Designing a minibinder against a streptococcal acetyltransferase

The target is [ribosomal protein bS18]-alanine N-acetyltransferase from Streptococcus.

Target sequence: MSPLTSQEVYSFLSQVYPSGSPWTEAMIARDLEREDTHFWTVYQGAVLAALCVVQDLAGEQEILQLGVLPAYRGQGLARDLLLSLPGGEPYFLEVRESNQAARRLYESIGFVELGRRPNYYQNPKEDAVLMKGDLHGREDHSGL

Starting binder: MIIIEILLPDGEEIEVEIDEDDLEDGIVEVTVENEDGEEYDLTIEFPDDDWARVTSDNFQAHSRNLGGRYIFRFALIL

Predicted starting complex, target first:
């Protein structure tokens, strides 16, 4: 199995975002080397079908990217990725106020709104909803 | 002192210390330099005590307040 490459991630993000990847390939390459940044993936055959990028920011887990290739949407891959993340610490994210599908997904697995950040997004200008979730991870023998 | 960590668009990471006394209405402008001597003029805004944003040309980043530390990674403004 080949390691995930910055070019592979860049290509993935370019397909997920209509306007192209918000991150440069150089930034992705740096993130792949960081000990505090983890790339969680779902492959369908040889295709990187879903990606979640998480960064530990001073003991708090930030979800920086969560995406599914258009052809693989509607199969629960994003939910599966989120539910597979390590538990025990809270996760934080921002999402466009208008992105009802993503917000419903996050709410369905226990994320709650903490607040709004005005004019956080551009093109178009839009507020972000800040959300926090306590995830329990996989392989928990607590009976949950 | 406010600690700013920034992942630049060229993949280089830098750290900047901001004296809180230099803020005017929650805003400070600073210039930083990468290893190649390229300059980035940063506008750093603290809209409240929970988060901050930084802008430079067509890139921006946001960070939560992490105990007086902010961690930014630039993204192209699309």
């Amino acid at each position: 199995m080949s390691p995930l490459t910055s070019q592979e991630v860049y290509s993935f993000l370019s397909q997920v975002y209509p306007s192209g990847s918000p991150w440069t390939e150089a930034m992705i390459a740096r993130d792949l080397e960081r000990e505090d940044t983890h790339f969680w993936t779902v492959y369908q055959g040889a295709v990187l079908a879903a990606l979640c990028v998480v960064q530990d920011l001073a003991g708090e887990q930030e979800i920086l990217q969560l995406g599914v290739l258009p052809a693989y949407r509607g199969q629960g891959l994003a939910r599966d990725l989120l539910l597979s993340l390590p538990g025990g610490e809270p996760y934080f994210l921002e999402v466009r106020e208008s992105n009802q599908a993503a917000r419903r997904l996050y709410e369905s697995i226990g994320f709650v709104e903490l607040g709004r950040r005005p004019n956080y997004y551009q093109n178009p200008k839009e507020d972000a909803v800040l959300m926090k979730g306590d995830l329990h991870g996989r392989e928990d023998h607590s009976g949950l | 002192m406010i600690i700013i960590e920034i992942l630049l668009p060229d993949g280089e990471e830098i750290e900047v210390e901001i004296d809180e006394d230099d803020l005017e209405d929650g805003i400070v402008e600073v210039t930083v330099e990468n290893e190649d001597g390229e300059e980035y003029d940063l506008t750093i805004e603290f809209p409240d005590d929970d988060w901050a944003r930084v802008t430079s040309d067509n890139f921006q980043a946001h960070s939560r307040n992490l105990g007086g530390r902010y961690i930014f990674r630039f993204a192209l403004i699309l």

Every structure and every effect on binding described here comes from computation, not experiment.

1. Problem: Does replacing the binder's Leu66 with Ile, Phe74 with Leu and Ala75 with Pro enhance predicted affinity? Solution: No, it is comparable, and the starting design remains the current lead. Ile66 rests on the target's Leu57 as leucine does, Leu74 stays peripheral, and Pro75 only grazes the target's Pro22, where alanine packs. Binder Glu5 and Asp50 gain salt bridges to target Arg34 and Arg117, but the binder's tail loses some packing, which may offset them.

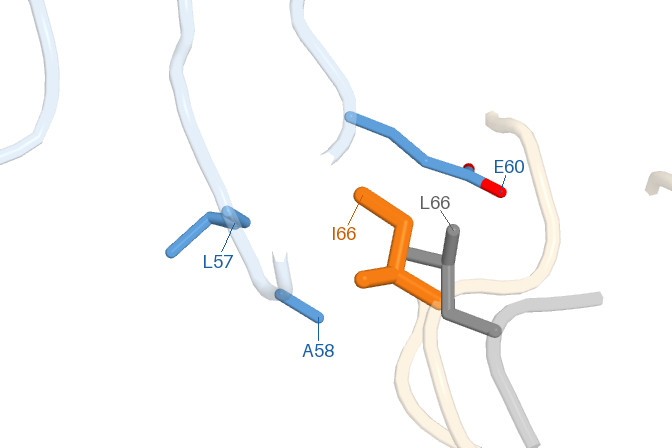
Leu66 to Ile beside target Leu57, Ala58 and Glu60, with the old side chain gray, the new one orange and target residues blue. Here and below, any dashes link polar atoms that lie close in one sampled model; the discussion ignores those that don't recur across predictions.

2. Problem: How do Phe59 to Pro and Leu78 to Ala change affinity? Solution: They probably lower it sharply, leaving no reliable modelled pose. In the current lead, Phe59 only brushes the target's Thr24, while Leu78 lies against target Ser19 and Pro22. Proline may distort its loop, or alanine may offer too little surface; this mutant cannot separate the two.

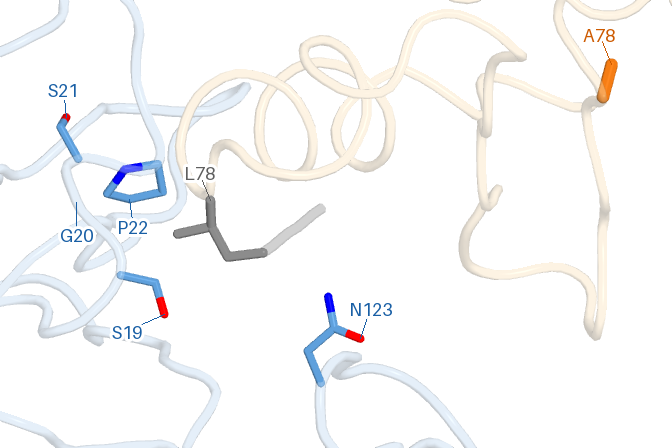
Leu78 to Ala, overlaid on the lead's pose near target Ser19, Pro22 and Asn123.

3. Problem: Do Leu76 to Gln and Leu78 to Lys tighten or loosen the modelled complex? Solution: Neither, so the current lead stays. Both positions keep their backbone hydrogen bonds, to target Pro22 and Asn123 respectively, and Lys78 still packs against target Ser19, though no longer against Pro22. Backbone bonds can survive a change of side chain, which may explain the tolerance.

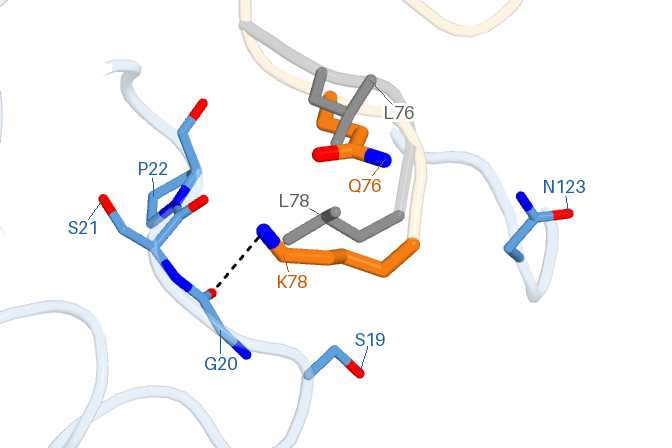
Leu76 to Gln and Leu78 to Lys along target Ser19 through Pro22 and Asn123.

4. Problem: Do Glu13 to Lys and Gln60 to His compromise binding? Solution: Yes, severely in the prediction, with no dependable pose. Glu13, on the binder's second strand, forms salt bridges with the target's Arg30 and Arg34, and lysine would bring a like charge to both. That is a plausible cause, since Gln60 makes only glancing contact, but neither replacement is tested alone.

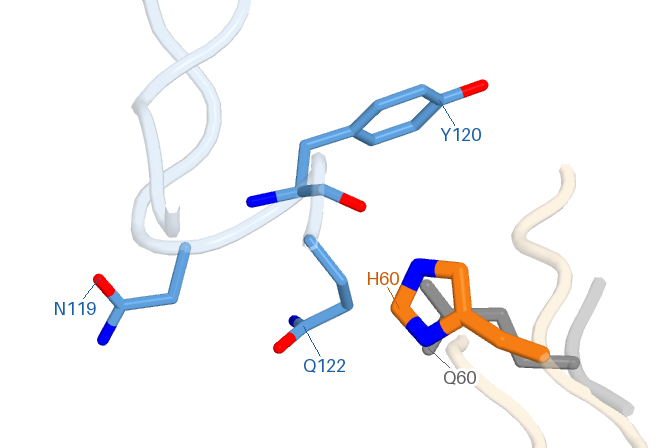
Gln60 to His, overlaid on the lead's pose near target Asn119, Tyr120 and Gln122.

5. Problem: Does Leu78 to Asn enhance predicted affinity over the current lead? Solution: No, it is comparable, and the mutant is set aside. Asn78 keeps the packing on target Ser19 but loses target Pro22 and the backbone bond to Asn123. The binder's last residue apparently need not be hydrophobic.

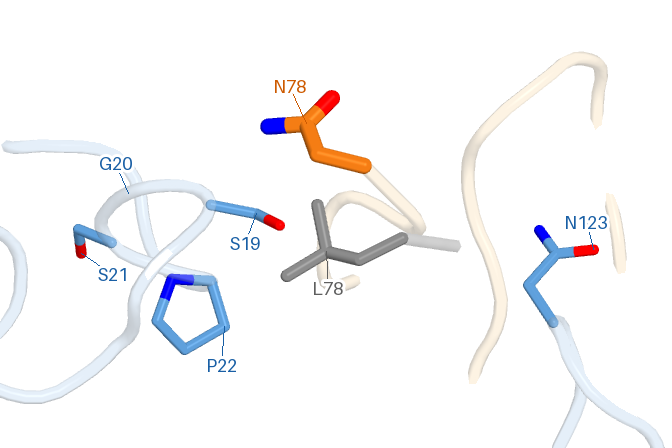
Leu78 to Asn near target Ser19, Pro22 and Asn123.

6. Problem: How does Phe59 to Tyr change affinity? Solution: It probably leaves it unchanged, and the current lead stands. Either ring only skims the target's Thr24 from this binder loop, and the added hydroxyl finds no partner on the target.

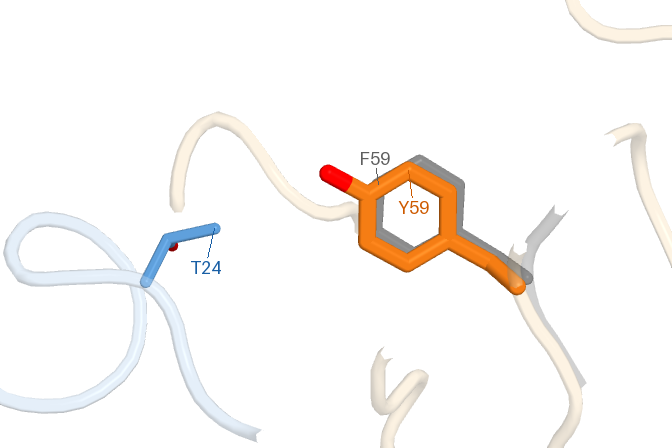
Phe59 to Tyr beside target Thr24.

7. Problem: Does Leu7 to Tyr tighten or loosen the modelled complex? Solution: Neither, so leucine is kept. From the binder's first strand, Leu7 packs against Met27 and Arg30 on a target helix. Tyr7 instead leans on target Arg34 and hydrogen bonds to it. Binder Phe59 picks up Met27 while Glu13 lets go of Arg30, so the exchange appears roughly even.

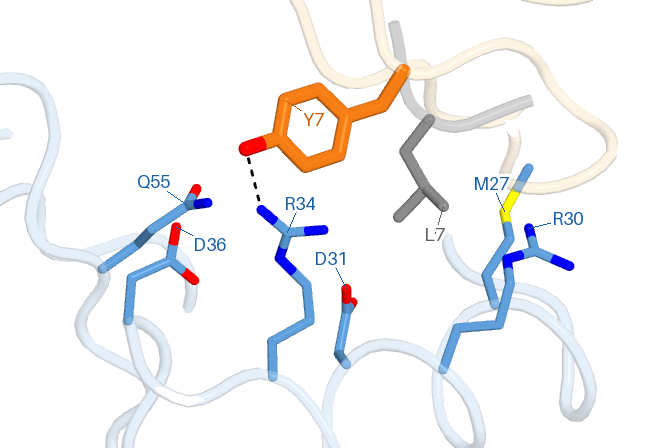
Leu7 to Tyr among target Met27, Arg30, Asp31 and Arg34.

8. Problem: Do Leu8 to Ile, Glu13 to Lys and Arg73 to Glu compromise binding? Solution: Yes, predicted binding falls steeply, and no convincing pose emerges. Arg73, on the binder's seventh strand, packs against target Trp23, Met27 and Leu64 and pairs with Asp31. Glutamate would face that acid, while Lys13 again faces arginines. Leu8 is marginal to the interface, so the charge reversals are the likelier causes.

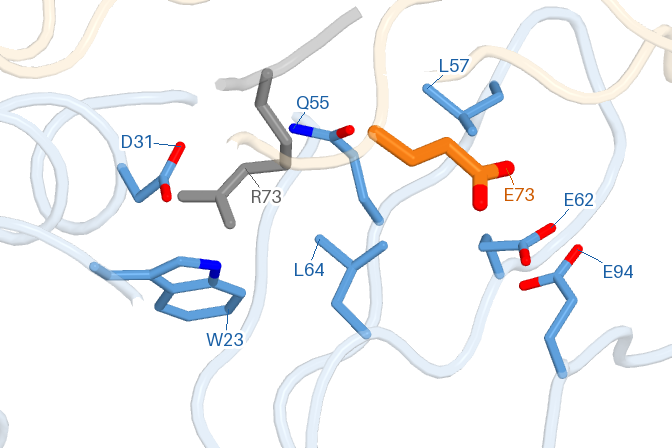
Arg73 to Glu, overlaid on the lead's pose near target Trp23, Asp31 and Leu64.

9. Problem: Do Phe59 to Tyr and Phe74 to Arg enhance predicted affinity? Solution: No, it is diminished, and the pose becomes uncertain. Tyr59 alone is neutral, so suspicion falls on Arg74. Phe74 just reaches the target's Trp23 and Met27, and a charge may sit badly by these nonpolar residues or unsettle the binder's loop.

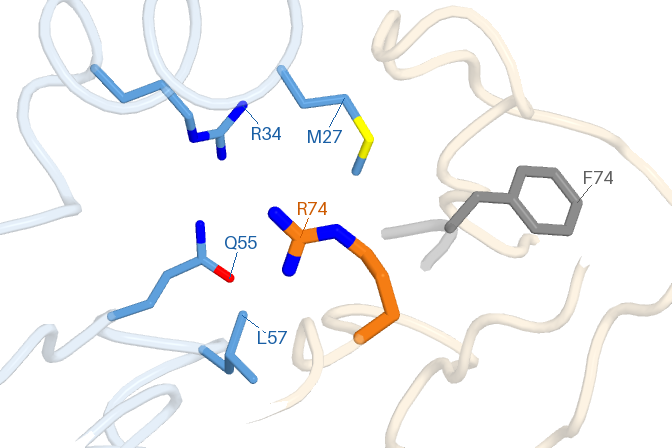
Phe74 to Arg, overlaid on the lead's pose near target Met27, Arg34 and Leu57.

10. Problem: How do Asp50 to Trp and Phe74 to Ile change affinity? Solution: They probably lower it, and the binder has no trustworthy placement. Trp50 removes an acid near the target's Arg117, and Ile74 puts a branch next to the loop backbone. Both original residues touch the target only lightly, so contacts do not settle the cause.

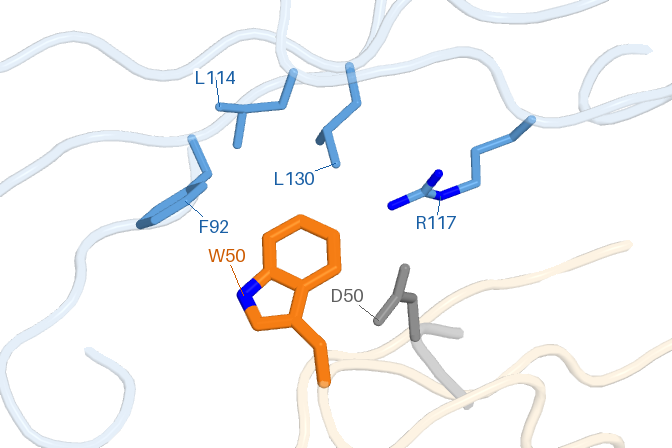
Asp50 to Trp near target Phe92, Arg117 and Leu130.

11. Problem: Do Leu66 to Ile, Phe74 to Leu and Leu76 to Ala tighten or loosen the modelled complex? Solution: They tighten it, and this mutant becomes the current lead. Ile66 still packs against target Leu57, Leu74 grazes Met27, and Ala76 gives up the backbone bond to Pro22. As in mutant 1, binder Glu5 and Asp50 gain salt bridges to target Arg34 and Arg117. This time Ala75 and the tail's packing survive, which may let those gains count, though no single replacement can be credited.

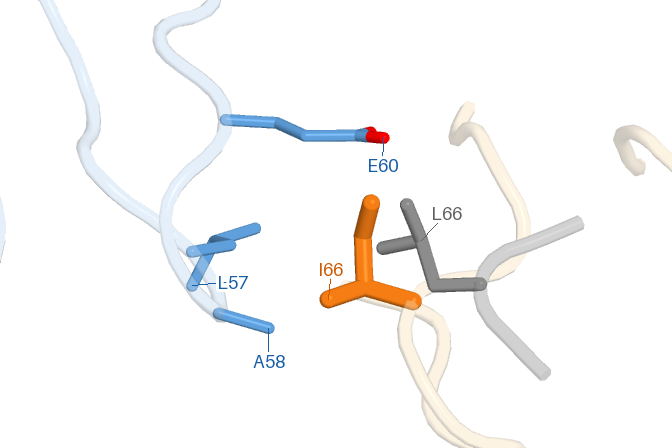
Leu66 to Ile beside target Leu57, Ala58 and Glu60.

12. Problem: Does Arg73 to His compromise binding? Solution: Yes, heavily in the model, which no longer places the binder with confidence. In the current lead, Arg73 packs against the target's Trp23 and forms a salt bridge with Asp31, despite the like charge of nearby Arg34. Histidine is shorter and mostly neutral, so this lone replacement suggests that the site needs arginine's reach and charge.

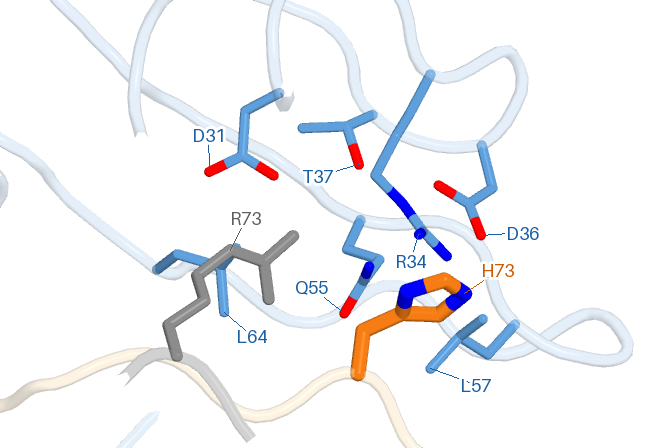
Arg73 to His, overlaid on the lead's pose near target Asp31, Arg34 and Thr37.

13. Problem: Do Asp10 to His and Leu74 to Tyr enhance predicted affinity? Solution: No, it is diminished. His10, like aspartate, only brushes the target's Ala26. Tyr74 extends toward target Pro22, Trp23 and Met27 without packing firmly. The salt bridge from binder Glu5 to target Arg34 disappears, which may contribute to the decline.

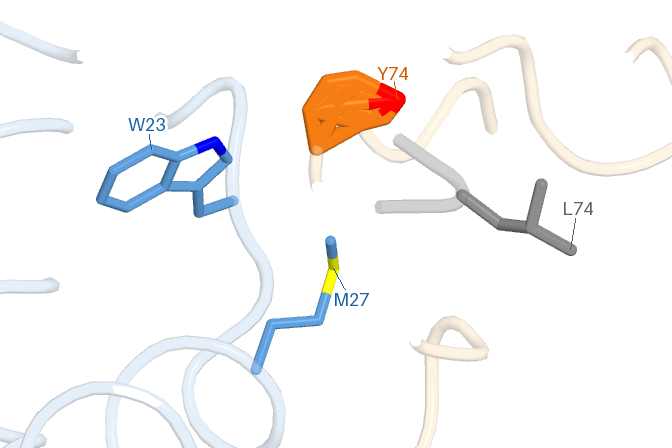
Leu74 to Tyr near target Trp23 and Met27, with the old binder overlaid on the new pose.

14. Problem: How do Leu8 to Tyr and Leu74 to Ile change affinity? Solution: They probably lower it greatly, and no firm pose remains. Both leucines sit at the fringe of the target's Met27, so lost contacts explain little. The replacements may instead disturb the binder's own shape.

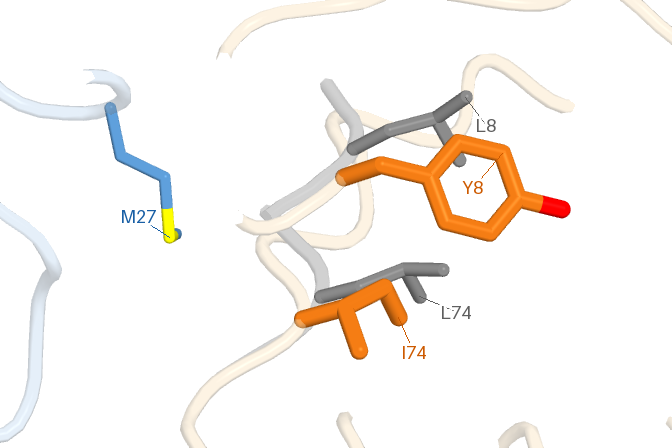
Leu8 to Tyr and Leu74 to Ile around target Met27.

15. Problem: Do Leu7 to Gln and Arg64 to Ser tighten or loosen the modelled complex? Solution: They loosen it drastically, leaving the pose in doubt. Arg64, on the binder's sixth strand, pairs with the target's acidic Glu60 and Glu62 region and lies against Phe92 in the starting design, and serine has neither the charge nor the length for that role. Gln7 also puts a polar group where leucine meets target Met27. Either change could be responsible.

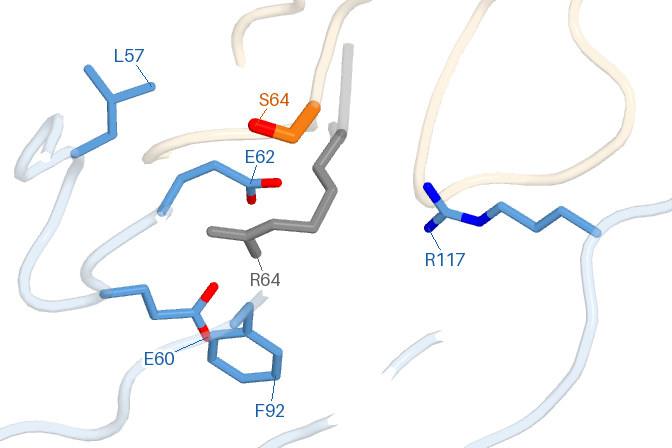
Arg64 to Ser, overlaid on the lead's pose near target Glu60, Glu62 and Phe92.

16. Problem: Does Ile66 to Lys compromise binding? Solution: It doesn't; predicted binding strengthens greatly, making this the current lead. Lysine's hydrocarbon stem keeps the packing against target Leu57, while its amine adds a salt bridge to Glu62. Binder Arg64 switches its own bridge from target Glu62 to Glu94. A second positive charge seems to suit this acidic patch, even though binder Ile71 slips off Leu57.

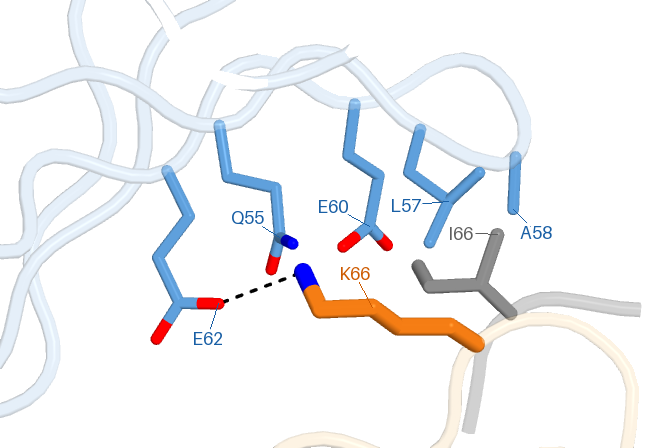
Ile66 to Lys beside target Leu57, Glu60 and Glu62.

17. Problem: Do Leu8 to Phe, Arg53 to Glu and Ile71 to Thr enhance predicted affinity? Solution: No, it is greatly diminished. Phe8 and Thr71 stay peripheral, but Glu53 loses arginine's hydrogen bond to the backbone of target Asn119. Binder His62 also loses its bond to target Tyr120, and Arg64 its bridge to Glu94. New contacts from binder Asp48 and Trp51 apparently cannot compensate, although the blame cannot be pinned on one replacement.

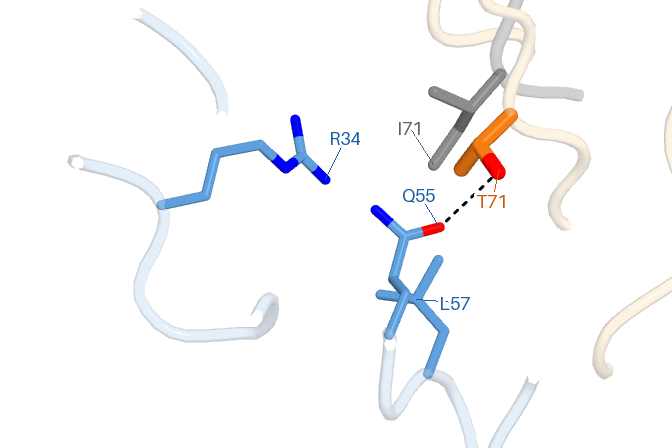
Ile71 to Thr near target Arg34, Gln55 and Leu57.

18. Problem: How do Glu13 to Val and Leu78 to Arg change affinity? Solution: They probably raise it, and both are carried forward. Val13 gives up the salt bridges to target Arg30 and Arg34 but still packs against Arg30, which gains a hydrogen bond from the backbone of binder Gly11. Arg78 keeps the packing on target Ser19, hydrogen bonds to the backbones of Ser19 and Ser21, and restores the backbone bond to Asn123. These bonds may outweigh the lost bridges, though the replacements are not tested separately.

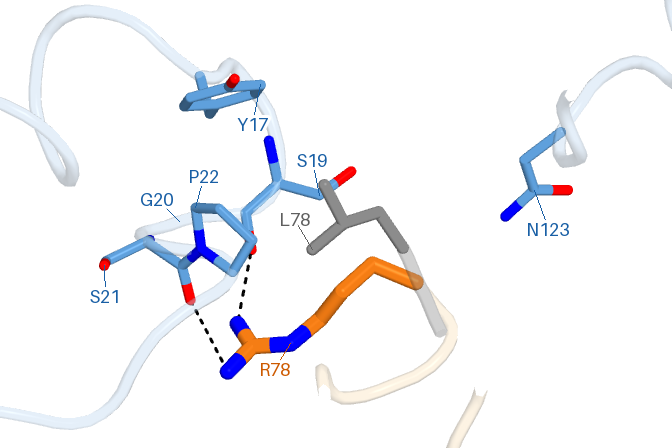
Leu78 to Arg along target Ser19, Ser21 and Asn123.

Mutant 18 is the best design overall, with a confidently modelled interface and far stronger predicted binding than the start. It carries Glu13 to Val, Leu66 to Lys, Phe74 to Leu, Leu76 to Ala and Leu78 to Arg.

Final binder: MIIIEILLPDGEVIEVEIDEDDLEDGIVEVTVENEDGEEYDLTIEFPDDDWARVTSDNFQAHSRNKGGRYIFRLAAIR

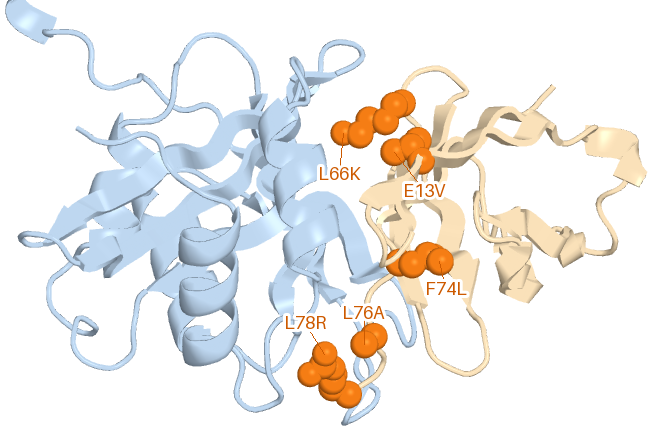
The final complex, with the target pale blue, the binder pale orange and the side chains that differ from the start as orange spheres.

The predictions favor long, positive side chains facing the target's acids. The clearest cases are binder Arg73, against target Trp23 and Asp31, and Lys66, against Leu57 and Glu62, with Arg64 pairing with Glu60 nearby. They also favor hydrogen bond donors for the target's loop backbones: Arg53 for Asn119, His62 for Tyr120, and Arg78 for Ser19 and Ser21, though position 78 is tolerant.

The target's arginines are best met by acids or uncharged surface. Binder Glu5 pairs with Arg34, Asp50 and Trp51 meet Arg117, and Leu7 and Val13 pack against Arg30, with Leu7 also covering Met27.

The predictions argue against shortening Arg73. On weaker evidence from combined replacements, they also disfavor lysine at 13, glutamate at 53 or 73, serine at 64, proline at 59, changes to Leu8, and arginine, isoleucine or tyrosine at 74.